Mutations in a nanobody designed against the putative integrase/recombinase y4qK

Target, y4qK from Alphaproteobacteria (possibly a single domain): MPTPIPSTPISPLRQRMIEDMNMRRFSQDTQRDYIRDVGRFATFLGRSPDTATAEDIRQFQVDQQESGVPVPTMNSIVSALRFLFTHTLDRPDLARRLVHIPFRQALHLEAF

Starting nanobody: EVQLVESGGGLVQAGGSLRLSCVASGITISDLPMAWYRQPPGNERDWVATIDDDRTKYADSVKGRFTVSRDNAKNTLYLQMNSLEPEDTATYYCWDVWNEIWGQGTLVTVSS

Modelled complex:
């Protein structure tokens, strides 16, 4: 019984990121994965990723670890966010705040 | 071209149950994190639950009582609400946080 709602376009930020990926000829599978992974960060923020701060990035990765997100998934998200911050937002300073966990280092941390 | 349509709300007595649905078109909900929000009368929207692949998270006020799920073949998001309390009275919205799209919502009224 709900009233139909008119369609809305995708957000300007998402559109710009897609354009950046298209220019670099990313496969459709890679683009889908990057959009999903930025969505994970946006869900954590509760606001647009372009409003992110270094502290937001730190807290996000802490939350991922405490939630038990597998290391390969966390590193995939790092790749997507580094792309967004570096190429779409021109914020390489934020991209550098993202921690990438090498698989061998993660195994040593688990033993500790 | 993106539309989210919530349904399943209604009047229910405290202790009762409802199942809300959100049918999406123009997006594939399995590709994105999706969320439920609610807006109690006269108040701001509050986050309720998030689903991302098989991972779910819940607001403390609903843990153990609400379950979010989805049916990818029907492109539909669900919220199973059990042990309803009058404080759960609100308009419930599904949300694609990446695109900041809101549906019209479905009203849930929980009476004593």
């Amino acid at each position: 019984m709900p009233t139909p709602i008119p369609s809305t376009p995708i957000s300007p930020l998402r559109q710009r990121m897609i354009e950046d990926m298209n220019m670099r000829r990313f496969s459709q599978d890679t683009q889908r994965d990057y959009i999903r992974d930025v969505g994970r960060f946006a869900t954590f923020l509760g606001r647009s990723p372009d409003t992110a701060t270094a502290e937001d990035i730190r807290q996000f990765q802490v939350d991922q670890q405490e939630s038990g997100v597998p290391v390969p998934t966390m590193n995939s998200i790092v790749s997507a966010l580094r792309f967004l911050f570096t190429h779409t937002l021109d914020r390489p300073d934020l991209a550098r705040r993202l921690v990438h966990i090498p698989f061998r280092q993660a195994l040593h941390l688990e033993a500790f | 071209e993106v539309q989210l349509v919530e349904s399943g709300g209604g009047l229910v007595q405290a202790g009762g149950s409802l199942r809300l649905s959100c049918v999406a078109s123009g997006i594939t909900i399995s590709d994105l994190p999706m969320a439920w929000y609610r807006q109690p009368p006269g108040n701001e929207r509050d986050w309720v639950a998030t689903i991302d692949d098989d991972r779910t998270k819940y607001a403390d006020s609903v843990k153990g009582r609400f379950t979010v799920s989805r049916d990818n073949a029907k492109n539909t998001l669900y919220l199973q609400m059990n042990s309803l309390e009058p404080e759960d009275t609100a308009t419930y919205y599904c949300w694609d946080v990446w695109n900041e799209i809101w549906g019209q919502g479905t009203l849930v009224t929980v009476s004593s």

The site lay on the target's helices and N-terminal loop. Binder Trp98 in CDR3 rested on a largely hydrophobic patch that included target Leu13, Ile35 and Val38. Binder Pro33 in CDR1 lay against target Gly39 and Arg40, and binder Asp52 and Asp53 in CDR2 formed salt bridges with that arginine.

All structures and binding effects described here came from computation, not experiment. Each mutant was made from, and compared with, the best design so far. Numbering is sequential along each chain rather than by an antibody scheme, and residues belong to the binder unless marked as the target's.

1. The mutant D52K, D53Y, N99D showed a loss of predicted affinity and was discarded. It had no reliable pose. Both carboxylates paired with target Arg40 were gone, and Lys52 may have repelled that arginine. Asn99 had only grazed target Ile10, Ser11 and Arg14.

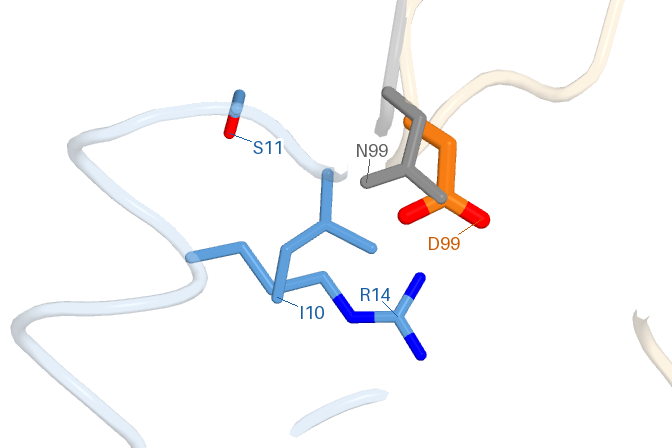
N99D, overlaid on the earlier design's pose near target Ile10, Ser11 and Arg14, with the old side chain gray, the new one orange and target residues blue. The close-ups each come from a single predicted structure, whose polar contacts are dashed; a bond that most other predictions lack is treated as absent in the text.

2. For M34L, T50Y and V97G, the prediction was an improvement, and all three were kept. Tyr50 packed on target Thr43, which Thr50 had scarcely reached, while Gly97 gave up the valine's packing on target Ala42 and Thr43. Position 34 made no steady contact either way. The pose shifted, bringing Trp95 onto target Gly46 and Arg47 but breaking Asp53's salt bridge. Removing the valine may have let the binder settle differently, although no mutation was tested alone.

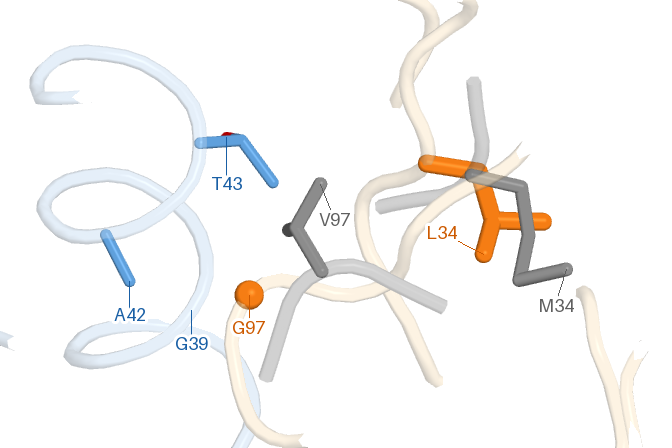
V97G and M34L beside target Gly39, Ala42 and Thr43.

3. Swapping in R55N and G97A left a weaker predicted binder, which was set aside. No dependable pose emerged. Arg55 had lightly touched target Gln64, Ser67 and Val69, and Gly97 had sat beside target Ala42 and Thr43. The shifted pose perhaps left no room for a methyl group at 97, but losing the arginine could also have mattered.

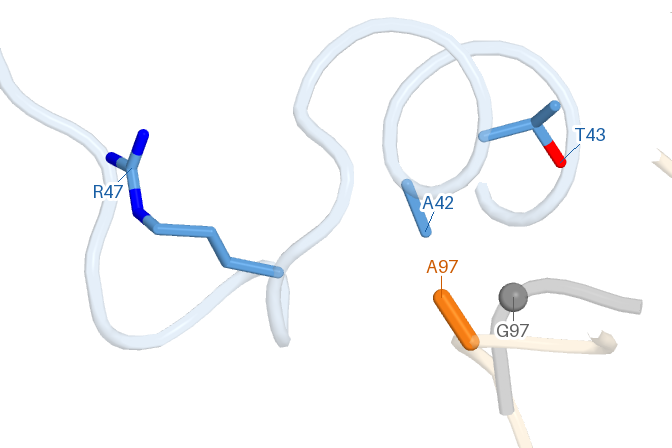
G97A beside target Ala42, Thr43 and Arg47.

4. P33E with D54T produced much weaker predicted binding and was dropped. The mutant could not be placed with confidence. Asp54 had made no steady contact, whereas Pro33 had packed on target Arg36, Gly39 and Arg40. The likelier cause was therefore the loss of proline's compact, rigid ring against the helix, despite the arginines available to a glutamate.

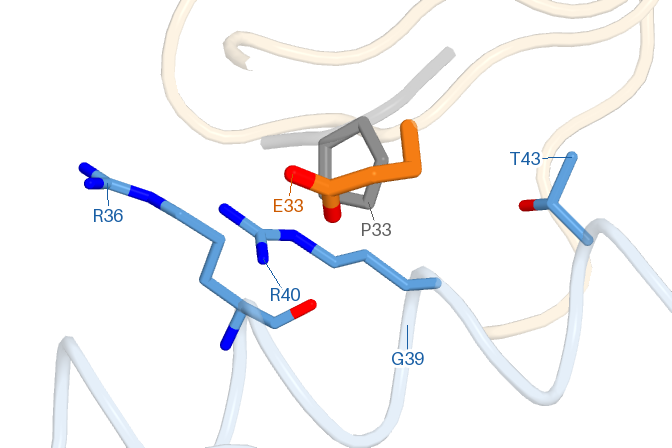
P33E beside target Arg36, Gly39, Arg40 and Thr43.

5. For D54I, the computed verdict on binding was favorable, and the mutation was retained. Isoleucine packed on target Val69, giving a hydrophobic contact to a position that had lacked a partner. Asp53 regained its salt bridge to target Arg40, Arg55 hydrogen-bonded to target Ser67, and Pro33's backbone bonded to target Thr43. These gains apparently outweighed a few lost contacts, including Trp98's backbone bond to target Ser11.

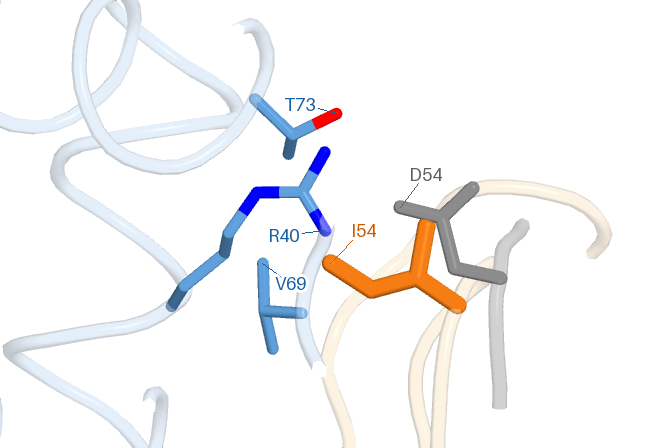
D54I beside target Arg40, Val69 and Thr73.

6. With Y50I and I54A installed, the binder was predicted to be far inferior, and neither was kept. Its pose was uncertain. Tyr50 had covered target Thr43 and Phe44, and Ile54 had covered target Val69. Shrinking both side chains probably removed too much nonpolar contact.

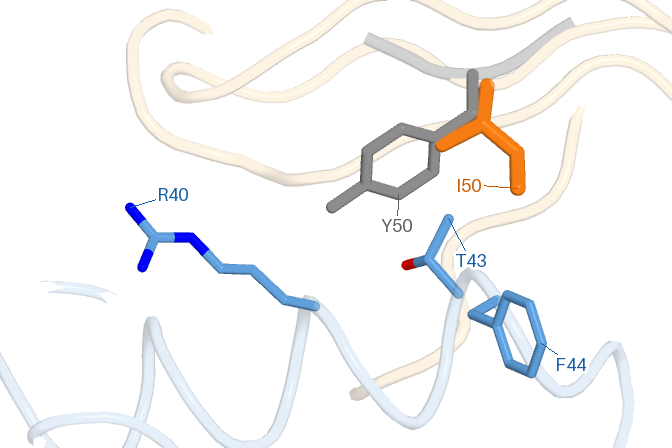
Y50I beside target Arg40, Thr43 and Phe44.

7. The mutant L34E, I54L lost predicted affinity and was discarded. The contacts did not explain this: Leu54 kept target Val69 and added target Arg40 and Thr73, while position 34 still only brushed target Thr43. That position usually points into a nanobody's core, where a charge would be costly.

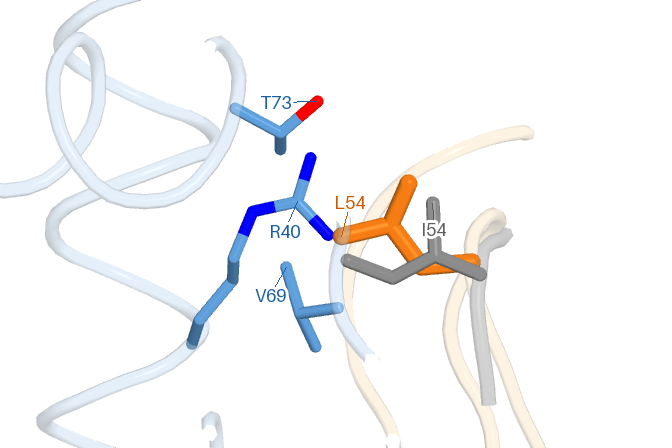
I54L beside target Arg40, Val69 and Thr73.

8. D53L amounted to a predicted setback and was not retained. Leucine made no steady contact where aspartate had paired with target Arg40. The backbone bonds from Pro33 and Gly97 to target Thr43 also disappeared. This single mutation suggested that the carboxylate helped hold the neighboring loops in place.

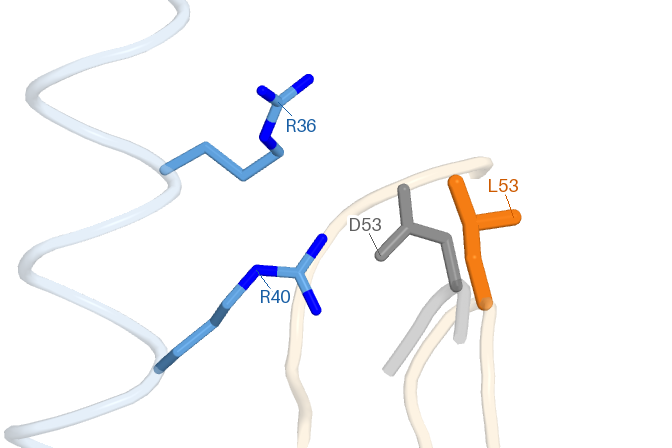
D53L beside target Arg36 and Arg40.

9. Introducing S30E and L32E gave a much stronger predicted binder, which became the best design so far. Neither original residue had made steady contact. Glu30 still made none, but Glu32 formed a salt bridge with target Arg14 and was thus the likelier contributor. Asp53 also paired with target Arg36, Trp98 recovered its bond to target Ser11, and Glu100 bonded to target Ser48. Added negative charge plausibly suited this arginine-rich face.

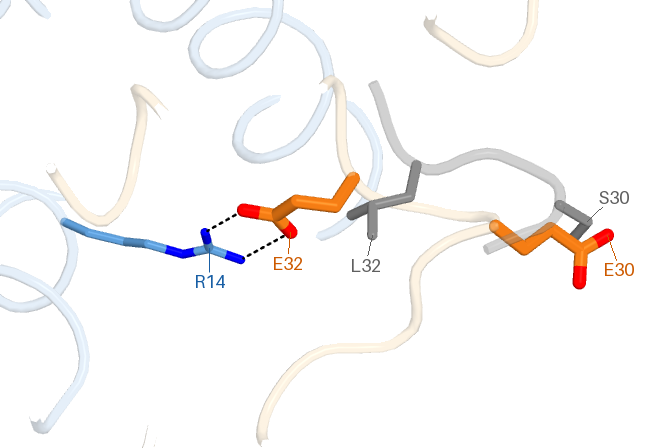
L32E and S30E, shown with target Arg14.

10. D52E with I101K produced weaker predicted binding, and the pair was dropped. The longer Glu52 preserved the salt bridge to target Arg40 and added packing, but Lys101 lost the isoleucine's contact with target Thr8. Trp98 came away from target Ala42, and Asn99 from target Arg14. Disturbance of CDR3 may have outweighed the new contacts that formed around target Thr43 and Phe44.

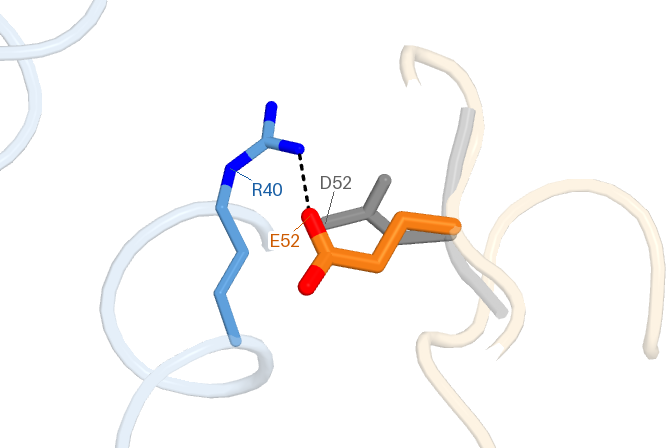
D52E beside target Arg40.

11. For I54T, R55V and N99H, the computed verdict was strongly unfavorable, and none was kept. Thr54 lost the packing on target Arg40 and Val69. Val55 could replace neither the arginine's salt bridge to target Asp63 nor its hydrogen bond to target Ser67. His99 bonded to target Arg14, but gave up the asparagine's hold on target Ile10 and the backbone of target Ser11. Glu32's salt bridge broke as well, so the damage appeared to span all three CDRs.

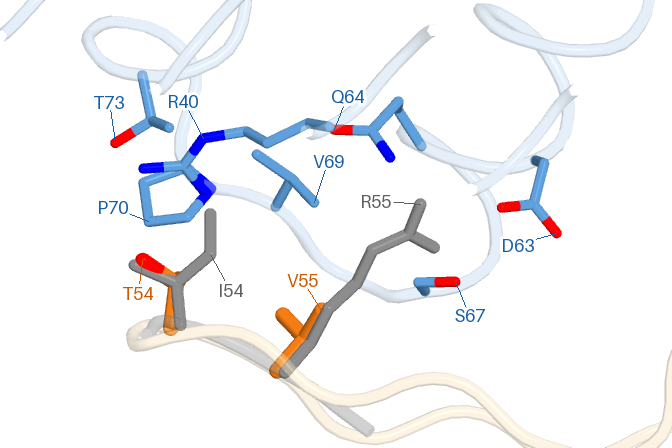
R55V and I54T beside target Arg40, Asp63, Ser67 and Val69.

12. Carrying E32L, I54D and N99D, the binder proved far inferior in the prediction and was discarded. Leu32 could not pair with target Arg14, and Asp54 left target Val69 uncovered, undoing two earlier mutations. Asp99 lost the bond to the backbone of target Ser11, probably because aspartate lacks asparagine's amide donor. It formed no compensating salt bridge with target Arg14.

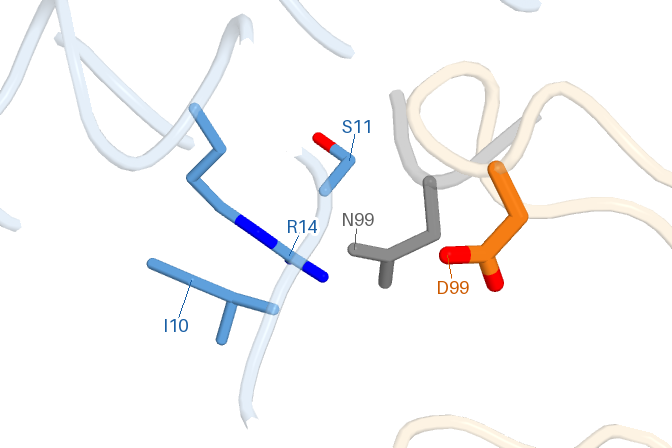
N99D beside target Ile10, Ser11 and Arg14.

13. The mutant E100Q, I101L gained predicted affinity, and both mutations were carried forward. Gln100 still packed on target Ser48 but lost the hydrogen bond, and Leu101 touched target Thr8 less than isoleucine had. The contacts offered no explanation for the gain.

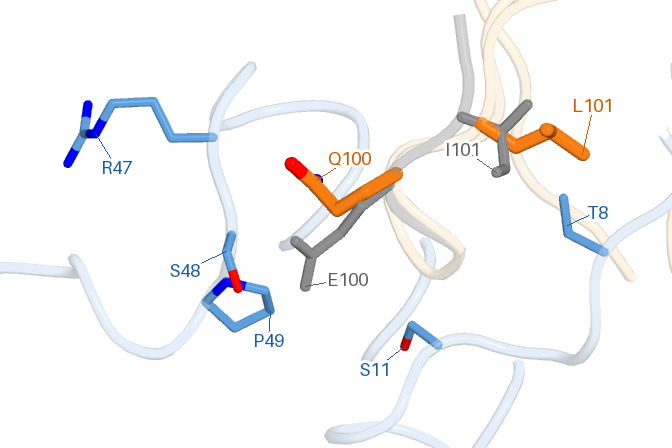
E100Q and I101L beside target Thr8, Arg47 and Ser48.

14. Together, I54V, R55E and W95R were a predicted setback and were set aside. The shorter Val54 no longer reached target Val69. Glu55 lost the bonds to target Asp63 and Ser67, and its charge presumably opposed the aspartate. Arg95 failed to reproduce the tryptophan's packing on target Thr43 and Gly46.

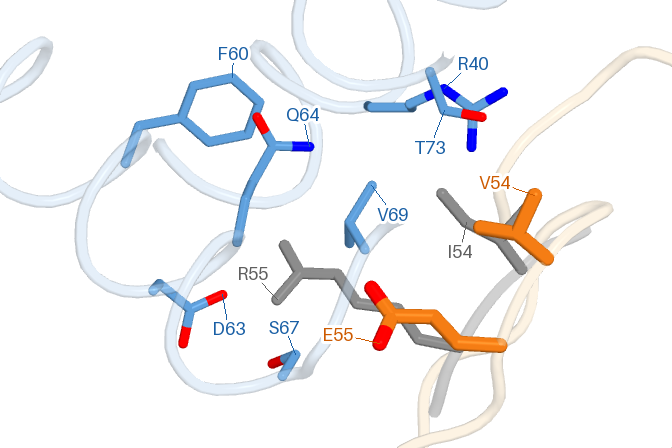
R55E and I54V beside target Arg40, Asp63, Ser67 and Val69.

15. Swapping in E32A, P33D and A35V left a much weaker predicted binder, which was dropped. Ala32 forfeited the salt bridge to target Arg14. Asp33 still packed on target Arg40 but lost target Gly39 and the backbone bond to target Thr43. Position 35 only grazed that threonine before and after, so the first two mutations seemed the likelier causes.

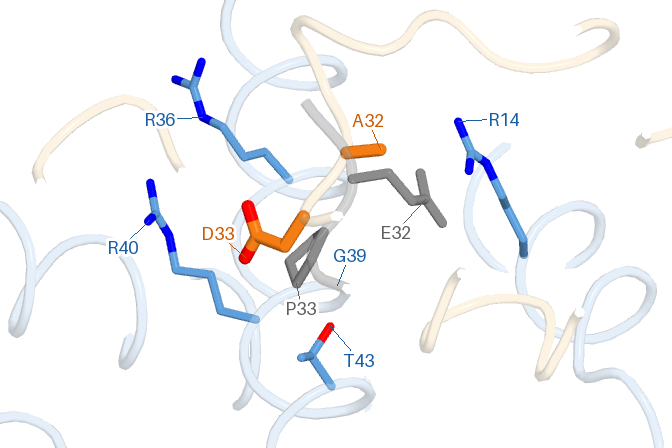
P33D and E32A beside target Arg14, Gly39, Arg40 and Thr43.

16. P33Q with D53W produced much weaker predicted binding and was not retained. Gln33 kept the proline's contacts and added hydrogen bonds to the target's helix backbone. Trp53 packed on target Arg36, Thr73 and Ile77, but the salt bridges to target Arg36 and Arg40 were gone, and Arg55 now lay close to the like-charged target Arg40. The extra contacts apparently could not make up for the lost charge pairing.

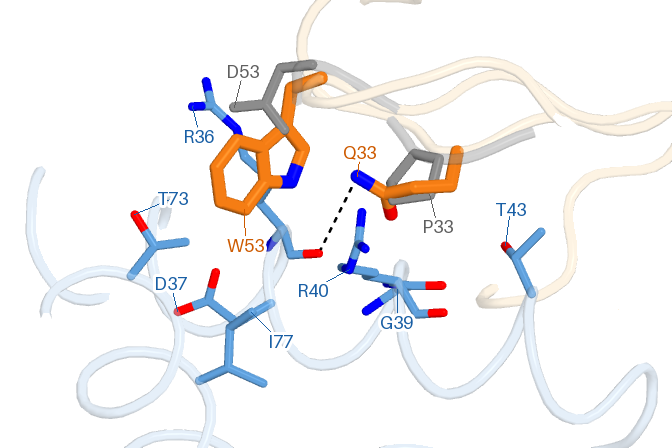
P33Q and D53W beside target Arg36, Arg40, Thr43, Thr73 and Ile77.

17. For Y50S and W98E, the computed verdict was unfavorable, and neither was kept. Ser50 lost the packing on target Thr43 and Phe44. Glu98 formed salt bridges with target Arg14 and Arg32 but abandoned much of the tryptophan's patch, including target Leu13, Met17, Val38 and Pro49. Glu32 meanwhile lost target Arg14, so the new charge probably displaced an existing pairing at the price of hydrophobic contact.

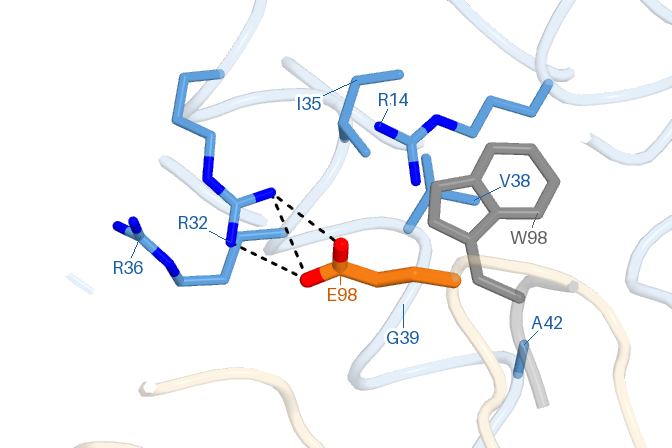
W98E beside target Arg14, Arg32, Ile35, Val38 and Ala42.

The best design overall was mutant 13, carrying S30E, L32E, M34L, T50Y, D54I, V97G, E100Q and I101L. Its modelled interface was confident, and its predicted binding was far better than that of the starting nanobody.

Final sequence: EVQLVESGGGLVQAGGSLRLSCVASGITIEDEPLAWYRQPPGNERDWVAYIDDIRTKYADSVKGRFTVSRDNAKNTLYLQMNSLEPEDTATYYCWDGWNQLWGQGTLVTVSS

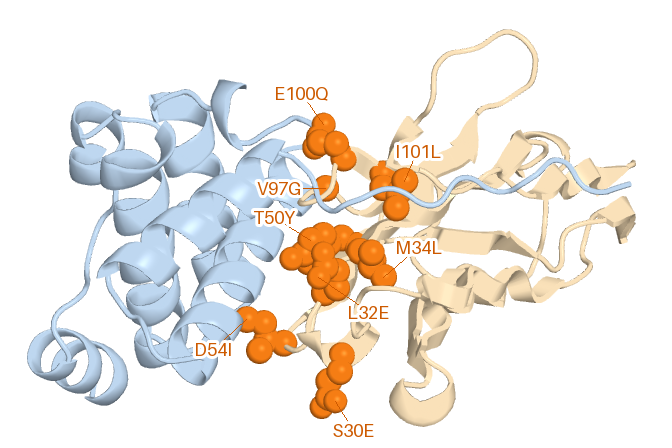
The final complex, with the target pale blue, the binder pale orange and side chains that differ from the start as orange spheres.

The predictions favored a binder that matched the target's charges while covering its nonpolar patches. Acidic residues suited positions 32, 52 and 53, facing target Arg14, Arg36 and Arg40, whereas Arg55 and Lys57 paired with target Asp63. Aromatic rings suited position 98, on the patch around target Leu13, Ile35 and Val38, and positions 50 and 95, around target Thr43. Position 54 called for a hydrophobic side chain long enough to reach target Val69. Compact Pro33 and Gly97 bonded to target Thr43 through their backbones, while Asn99 and the binder's N-terminus held the target's N-terminal loop.

The predictions disfavored removing the carboxylates at 32 or 53, shrinking the side chains at 50 or 54, and replacing Pro33, Arg55 or Asn99. Acidic residues at 33, 34, 54, 55, 98 or 99 also accompanied poorer results, so the target's arginines did not justify negative charge everywhere. Only D54I and D53L were tested alone, and the other preferences remained inferences from combined mutations.